How does a small protein hold on to a surface that is both charged and greasy? The target here, a 4'-phosphopantetheinyl transferase superfamily protein from Thermomonas, sets arginines and glutamates beside aromatic and aliphatic side chains. A binder has to cover the nonpolar patches without stranding polar groups away from water.

The target sequence: MTATPLDFAIGALQCRWHAMPAHARAQDIATGWLRDVAGDTAADGLHRDARGRPRLAQGDISWSHSHGRLLIAYAASGRLGIDAESRTRHANPLRIARRFFATEEVAVLEALDGDARQFAFLRMWCAKEAVLKADGRGIAFGLEKLVFDTAGDGLRMLRCDPALGRIEDWRLHLIAPEPDYIAVLAATD

The starting binder, a 63-residue minibinder: NLILAFEKYFFYKMDNEGDTEDMLKFFRRMIKKADPDQRKHFRELFELFLLWNGFDDIDFDDL

The predicted pose of the binder on its target:
């Protein structure tokens, strides 16, 4: 099965959605794609920081591999983080949220059930991961220090720790690259 | 820093959908090297890992 990659743009972000080939490494796919869209200088500047996050000399790149799929995104300037997840993931939403999310988010999730709760939870999770990846922090920073509103099947940042900047500094994009997947892309200058 | 090394590996596996058994082996290794403060931190991350993957019957203290 040789799935054709899907290239697309979201504002200034260039993106690729790719079926993950057997025995492939995500970094190899991402590096090859980056060379194609941004040239050798950009791709040769790809390195990993102290936390193992991929970085560029100018702009930023981020990728996320979930359930046999790979999402890659490139920004010519600023910082970028992405997270993609299968909607069929068997996470434990209320137990995670009660331990690790903000009180406001827990209340939202407790008021939902079934698929609606799962979808709200995954949007919150992906948004938190995308922002923390863009900033270069890990989960140890505190998932409760980022708060998101998921009303109306949307996604909006309500609050973030000052260490991450201001709410208006963040641009969030919620997408569904395939029906059973969601992804969040977070960008900041 | 043991916590930094753990976070680096955790994100690598999350980005590449690591095998659950590989993650358990990794946690066992890190716990053996950890001082009490590091062990507390690893408990939090281990419990998040379990909840994220839907496991109910694995106990940090049995690692």
């Amino acid at each position: 099965m040789t799935a054709t990659p899907l290239d697309f743009a979201i504002g200034a972000l260039q993106c690729r959605w790719h079926a993950m080939p057997a025995h492939a490494r995500a970094q190899d796919i991402a590096t090859g794609w980056l060379r194609d869209v941004a040239g050798d200088t950009a791709a040769d500047g790809l390195h990993r920081d102290a936390r193992g996050r991929p970085r560029l000399a100018q702009g930023d790149i981020s990728w996320s591999h979930s359930h046999g799929r790979l999402l890659i995104a490139y920004a010519a300037s600023g910082r970028l983080g992405i997270d993609a997840e299968s909607r069929t993931r068997h996470a434990n939403p209320l137990r995670i949220a009660r331990r690790f999310f903000a009180t406001e988010e827990v209340a939202v999730l407790e008021a939902l059930d079934g698929d609606a709760r799962q979808f709200a939870f995954l949007r919150m999770w992906c948004a938190k991961e995308a922002v923390l990846k863009a900033d270069g922090r890990g989960i140890a920073f505190g998932l409760e220090k980022l708060v998101f509103d998921t009303a109306g099947d949307g996604l909006r940042m309500l609050r973030c720790d000052p260490a991450l900047g201001r709410i208006e500094d963040w641009r969030l994009h919620l997408i569904a690259p395939e029906p059973d997947y969601i992804a969040v892309l977070a960008a900041t200058d | 820093n043991l916590i930094l090394a753990f976070e680096k590996y955790f994100f690598y596996k999350m980005d590449n959908e690591g095998d659950t058994e590989d993650m358990l082996k990794f946690f066992r290794r890190m716990i053996k090297k950890a001082d009490p403060d590091q062990r507390k931190h690893f408990r939090e991350l281990f419990e998040l890992f379990l909840l994220w993957n839907g496991f109910d019957d694995i106990d940090f203290d049995d690692l």

Every structure and binding effect described here comes from computation, and none is measured in a lab. Each design is compared with the incumbent, the best design so far.

Q: What happens with alanine in place of Leu4, in the binder's first helix?

A: Predicted binding is essentially unchanged. Leucine rests against the target's Arg51, while alanine makes no steady contact, which suggests that this packing contributes little. The starting design remains the incumbent.

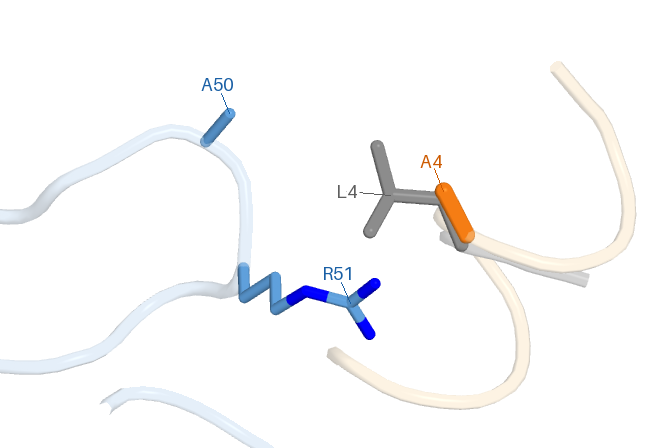
Alanine in place of Leu4 near the target's Ala50 and Arg51, with the old side chain gray, the new one orange and target residues blue. In every panel, a dashed line is a polar contact in that particular model; the text goes by what most predictions agree on, which may be fewer bonds.

Q: What about methionine in place of Glu7, one turn along?

A: Predicted binding is improved. Glutamate forms a salt bridge with the target's Arg51 and touches Ala140. Methionine gives up the charge but lies against Arg51, Gly138, Ile139 and Ala140, and the binder's Phe6 also reaches Ile139. Broader nonpolar contact may outweigh the lost bridge. This design becomes the incumbent.

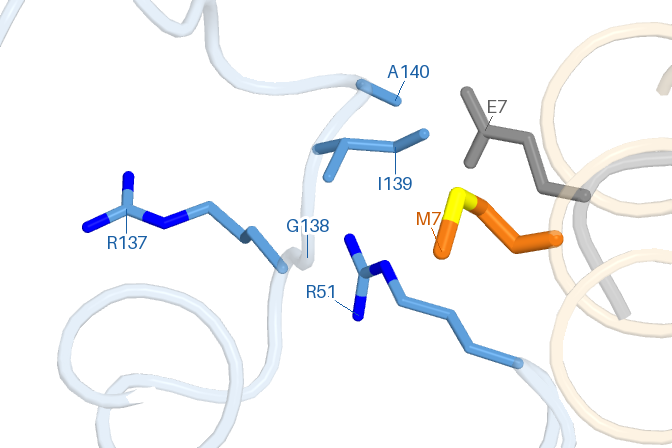
Methionine in place of Glu7, with the target's Arg51 and Arg137 to Ala140.

Q: How does the binder fare with glutamine in place of Phe11 and arginine in place of Glu44?

A: It comes out far ahead in the prediction. In the first helix, Phe11 lies against the target's Gly52, Arg53 and Lys133, whereas glutamine hydrogen-bonds to Glu129 and the backbone of Ile139. In the third helix, Glu44 only grazes the target's Phe100, whereas arginine packs against it and hydrogen-bonds to the backbone of Arg99.

Both new side chains plausibly satisfy polar groups on the target, but their contributions cannot be separated. Meanwhile, the binder's Met7 loses touch with Arg51 and Gly138. Both edits enter the incumbent.

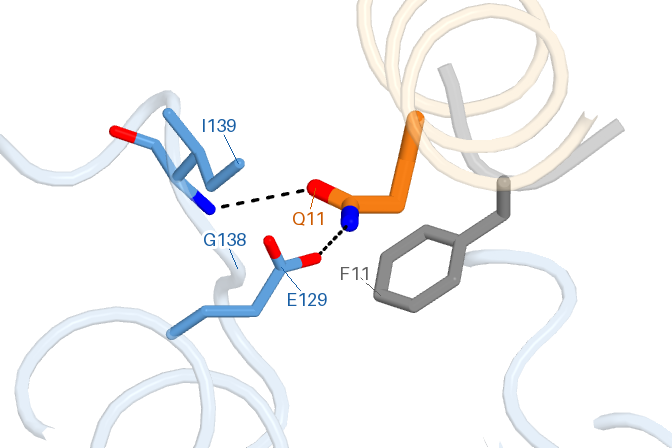
Glutamine in place of Phe11, with the old binder overlaid on the new pose, by the target's Glu129, Gly138 and Ile139.

Q: And aspartate in place of Lys8, with tyrosine in place of Asp56?

A: Predicted binding is greatly reduced. Lys8 lies along the target's Arg51 and Gly52, which the shorter aspartate hardly reaches. In the binder's tail loop, tyrosine keeps Asp56's contacts with the target's Asn92 and Arg95, adding packing on Ala91 and a hydrogen bond to Asn92's backbone. Lost reach at position 8 or lost charge near Arg95 could be responsible. Neither edit is kept.

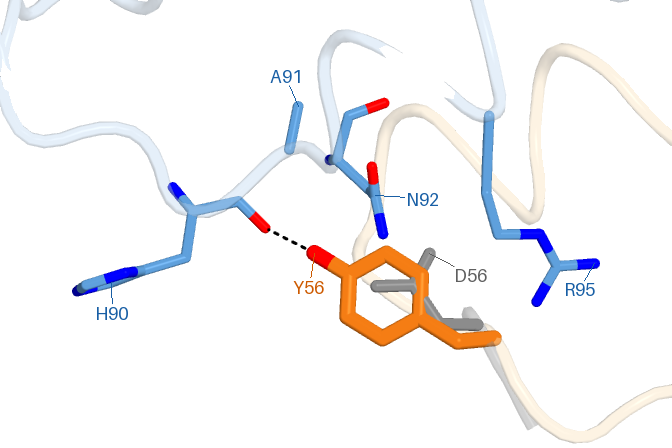
Tyrosine in place of Asp56, with the target's His90, Ala91, Asn92 and Arg95.

Q: What does glutamine in place of Gly54 do in that same loop?

A: The edit is disfavored by the calculation. Glycine only brushes the target's His90, while glutamine packs against His90 and Ala91. However, the binder's Glu17 now sits near the target's Glu85, and repulsion there may offset the added contact. The incumbent stands.

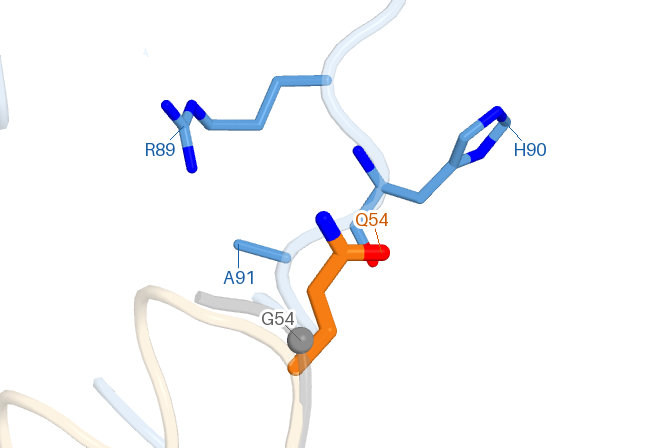
Glutamine in place of Gly54, with the target's Arg89, His90 and Ala91.

Q: What follows from glutamine in place of Leu51, in the third helix?

A: This is predicted to be very harmful. Both side chains pack against the target's Arg95 and Ile96, so the likely difference is chemical: a polar amide is a poor partner for isoleucine and the hydrocarbon stem of arginine. The binder's Arg44 also ends up near the like-charged Arg99 of the target. Leucine stays.

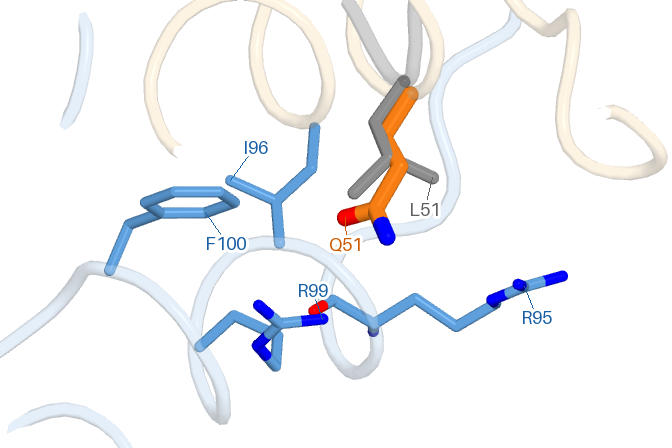
Glutamine in place of Leu51, with the target's Arg95, Ile96, Arg99 and Phe100.

Q: How about aspartate in place of Glu47, with phenylalanine in place of Leu51?

A: The pair falls far behind in the prediction. Aspartate preserves the salt bridge to the target's Arg99. Phenylalanine still meets Arg95 and Ile96 and adds a backbone hydrogen bond with Asn92, but the binder's Asp56 loses its backbone bond to Arg95. The ring may fit awkwardly, though the shorter acid could also be at fault. The incumbent stays.

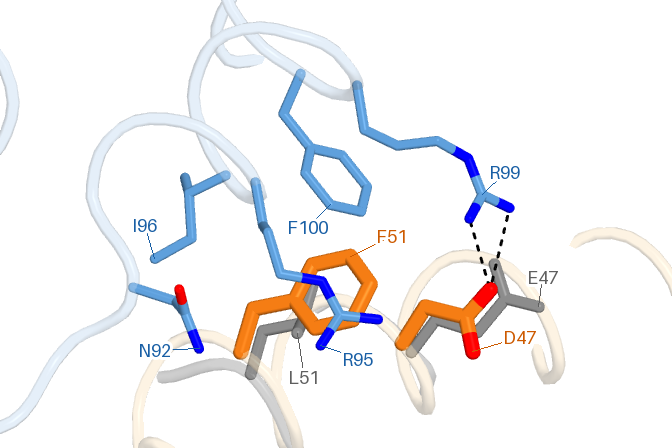
Phenylalanine in place of Leu51 and aspartate in place of Glu47, with the target's Asn92, Arg95, Ile96, Arg99 and Phe100.

Q: What comes of tyrosine in place of Lys8 and methionine in place of Trp52?

A: The calculation strongly disfavors them. Tyrosine keeps lysine's contacts and adds the target's Arg48. Trp52, in the third helix, spans the target's Glu85, Arg89, Ala91, Phe121, Leu122 and Trp125; methionine gains Ile96 but loses Glu85, Ala91 and Leu122. The binder's Gln11 and Met14 also let go of Ile139. An underfilled pocket is a reasonable explanation, although neither edit is tested alone. Both are dropped.

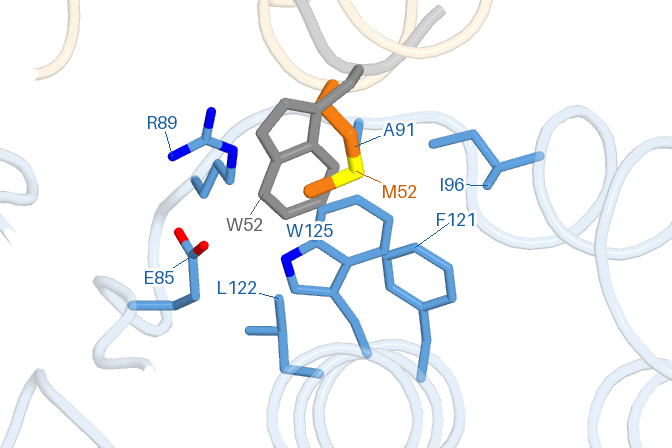
Methionine in place of Trp52, with the target's Glu85, Arg89, Ala91, Ile96, Phe121, Leu122 and Trp125.

Q: And alanine in place of Asp15, with leucine in place of Asp56?

A: Predicted binding is sharply reduced. Alanine removes a like-charge encounter between the first helix and the target's Glu129, and just skims His65. Leucine keeps the backbone bond to Arg95 but no longer packs on Asn92. The binder's Gln11 also loses its hydrogen bonds to Glu129 and Ile139, which may cost more than the relieved repulsion repays. Both aspartates stay.

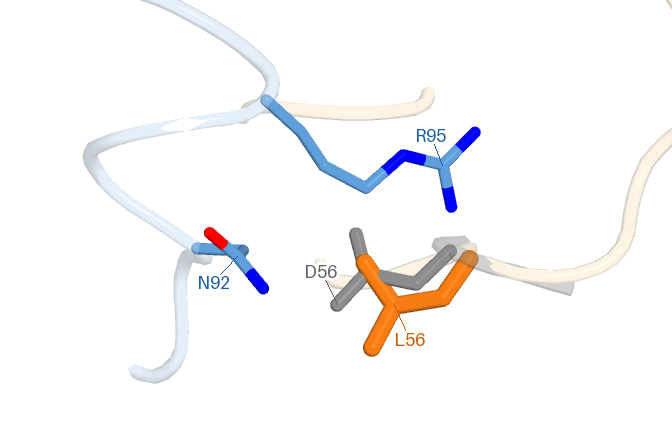
Leucine in place of Asp56, with the target's Asn92 and Arg95.

Q: What happens with glutamate in place of Met7, restoring the starting residue?

A: The reversal is favored by the calculation and becomes the incumbent. By now methionine touches only the target's Ala140. Glutamate keeps that contact and recovers the salt bridge with Arg51. Methionine's earlier advantage apparently depended on packing that disappeared when positions 11 and 44 changed.

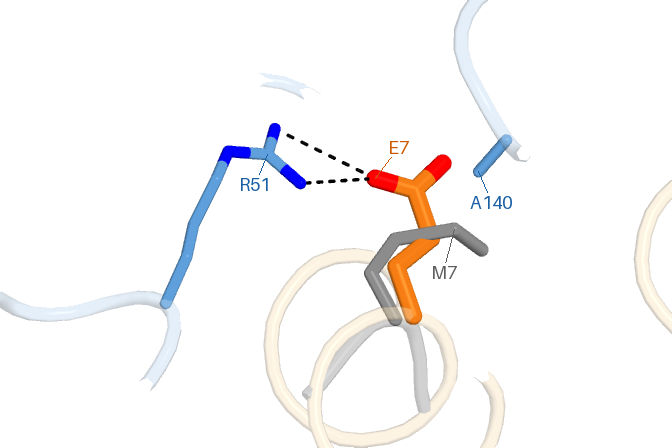
Glutamate in place of Met7, with the target's Arg51 and Ala140.

Q: What does glutamine in place of Gly54 do in this background?

A: This time it is predicted to be harmless. Glutamine packs on the target's His90, and the earlier approach of like charges is not seen. The binder's Glu17 and Asp56 lose packing on Ser66 and Asn92, respectively, perhaps cancelling any gain. Glycine stays.

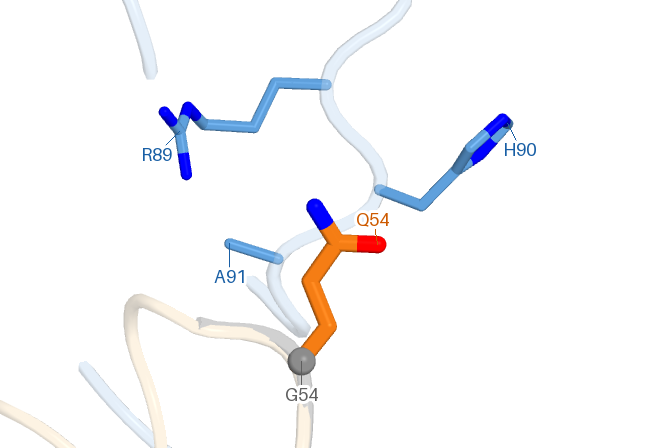
Glutamine in place of Gly54, beside the target's Arg89, His90 and Ala91.

Q: How about alanine in place of Met30, in the second helix?

A: Predicted binding is about the same. Neither residue makes steady contact with the target, and the binder's Glu17 slips off Ser66 at no evident cost. The incumbent holds.

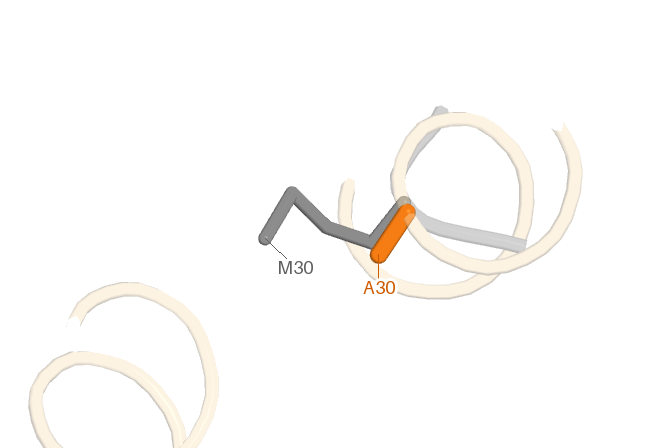
Alanine in place of Met30, with no target residue close enough to draw.

Q: What about methionine in place of Glu47?

A: The design comes out level in the prediction. A salt bridge with the target's Arg99 gives way to packing against Arg99 and Phe100, seemingly an even trade. Glutamate is retained.

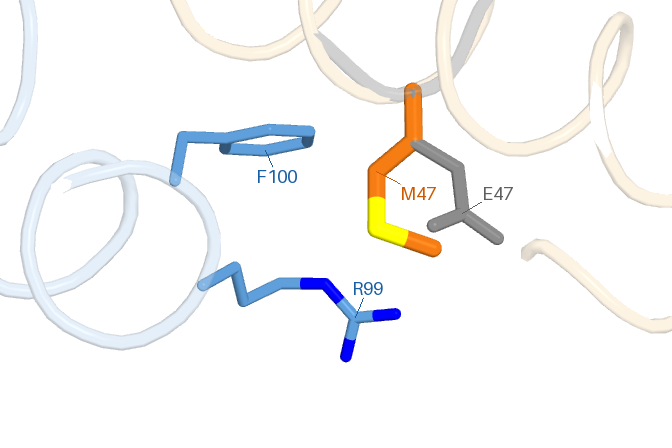
Methionine in place of Glu47, with the target's Arg99 and Phe100.

Q: And aspartate in place of Glu17, with glutamine in place of Gly54?

A: Together they leave predicted binding essentially unchanged. From the loop after the first helix, Glu17 packs on the target's Ser66 and hydrogen-bonds to His67. Aspartate instead forms a salt bridge with Arg89, while glutamine again meets His90. One polar anchor appears to substitute for another, and neither edit is adopted.

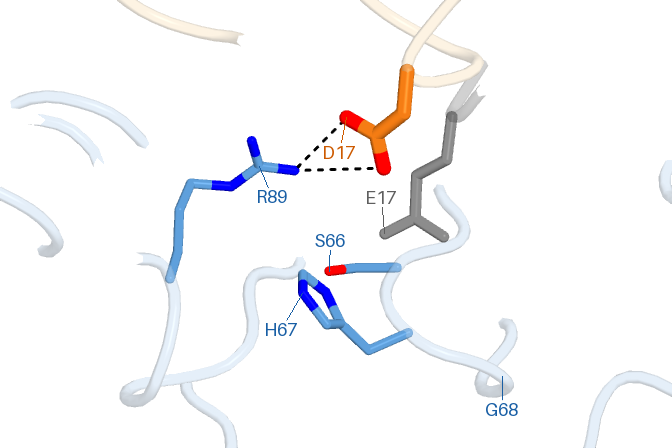
Aspartate in place of Glu17, with the target's Ser66, His67, Gly68 and Arg89.

Q: What does tryptophan in place of Phe60 do in the tail?

A: It is predicted to be harmless. Phenylalanine leans on the target's Arg99, while tryptophan finds no steady partner. Elsewhere, the binder's Arg44 gains a salt bridge with Glu144 and its Asn16 loses a hydrogen bond to His65, shifts that may roughly balance. The incumbent remains.

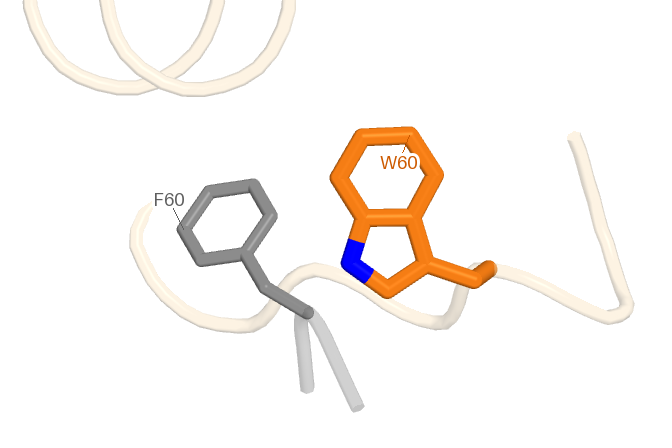
Tryptophan in place of Phe60, with the old binder overlaid on the new pose and no target residue near enough to draw.

Q: How does the binder fare with alanine in place of Met30 and glutamine in place of Leu51?

A: It comes out behind in the prediction. Position 30 still has no steady target contact, glutamine sits against Arg95 and Ile96 as leucine does, and the binder's Glu17 loses contact with Ser66 and the backbone of His67. Since the alanine alone is neutral, the polar residue at 51 is the likely cause. Neither edit is kept.

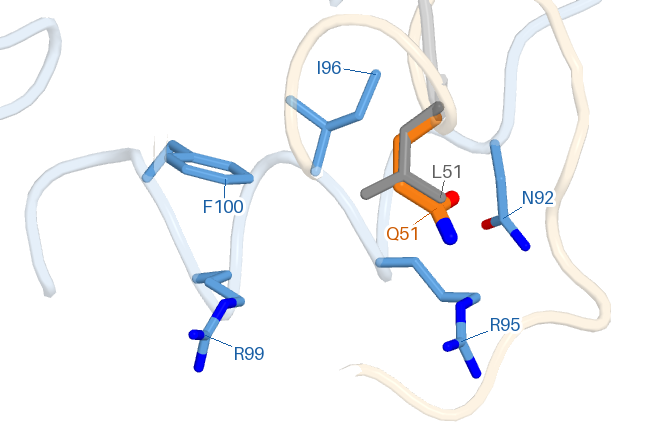
Glutamine in place of Leu51, with the target's Asn92, Arg95, Ile96, Arg99 and Phe100.

The best design overall is therefore the incumbent with Glu7 restored. It differs from the start only by glutamine in place of Phe11 and arginine in place of Glu44, and it comes out far ahead of the start in the prediction, with a confidently modelled interface.

The final sequence: NLILAFEKYFQYKMDNEGDTEDMLKFFRRMIKKADPDQRKHFRRLFELFLLWNGFDDIDFDDL

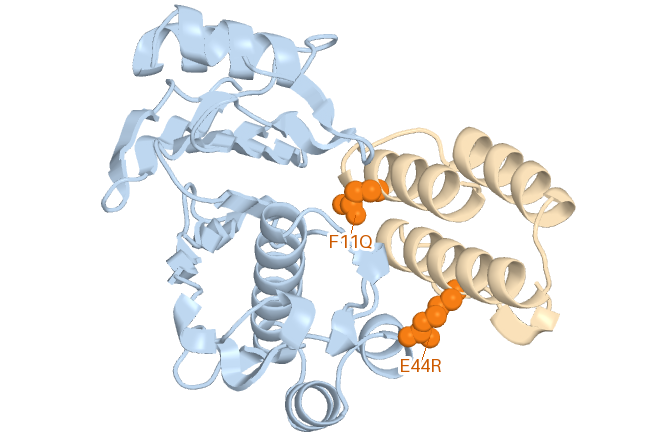
The final complex, with the target pale blue, the binder pale orange and the side chains that differ from the start as orange spheres.

So what does this target want? The predictions favor a nonpolar core ringed by well-placed polar groups. In the core, the binder's Trp52 sits among the target's Phe121, Leu122 and Trp125, Leu51 covers Ile96, and Met14 and Leu48 meet Trp125. Around it, they favor the pairing of Gln11, bonding to the target's Glu129 and Ile139, with Arg44, reaching Arg99 and Phe100. With that pair present, position 7 does better as a glutamate facing Arg51.

Binder positions 4, 30 and 60 tolerate the edits tried, and 47 accepts glutamate or methionine. The clearest thing to avoid is a polar amide at 51. Shrinking Trp52, enlarging Leu51 and replacing Lys8, Asp15 or Asp56 also call for caution, though each is disfavored by the calculation only as part of a pair.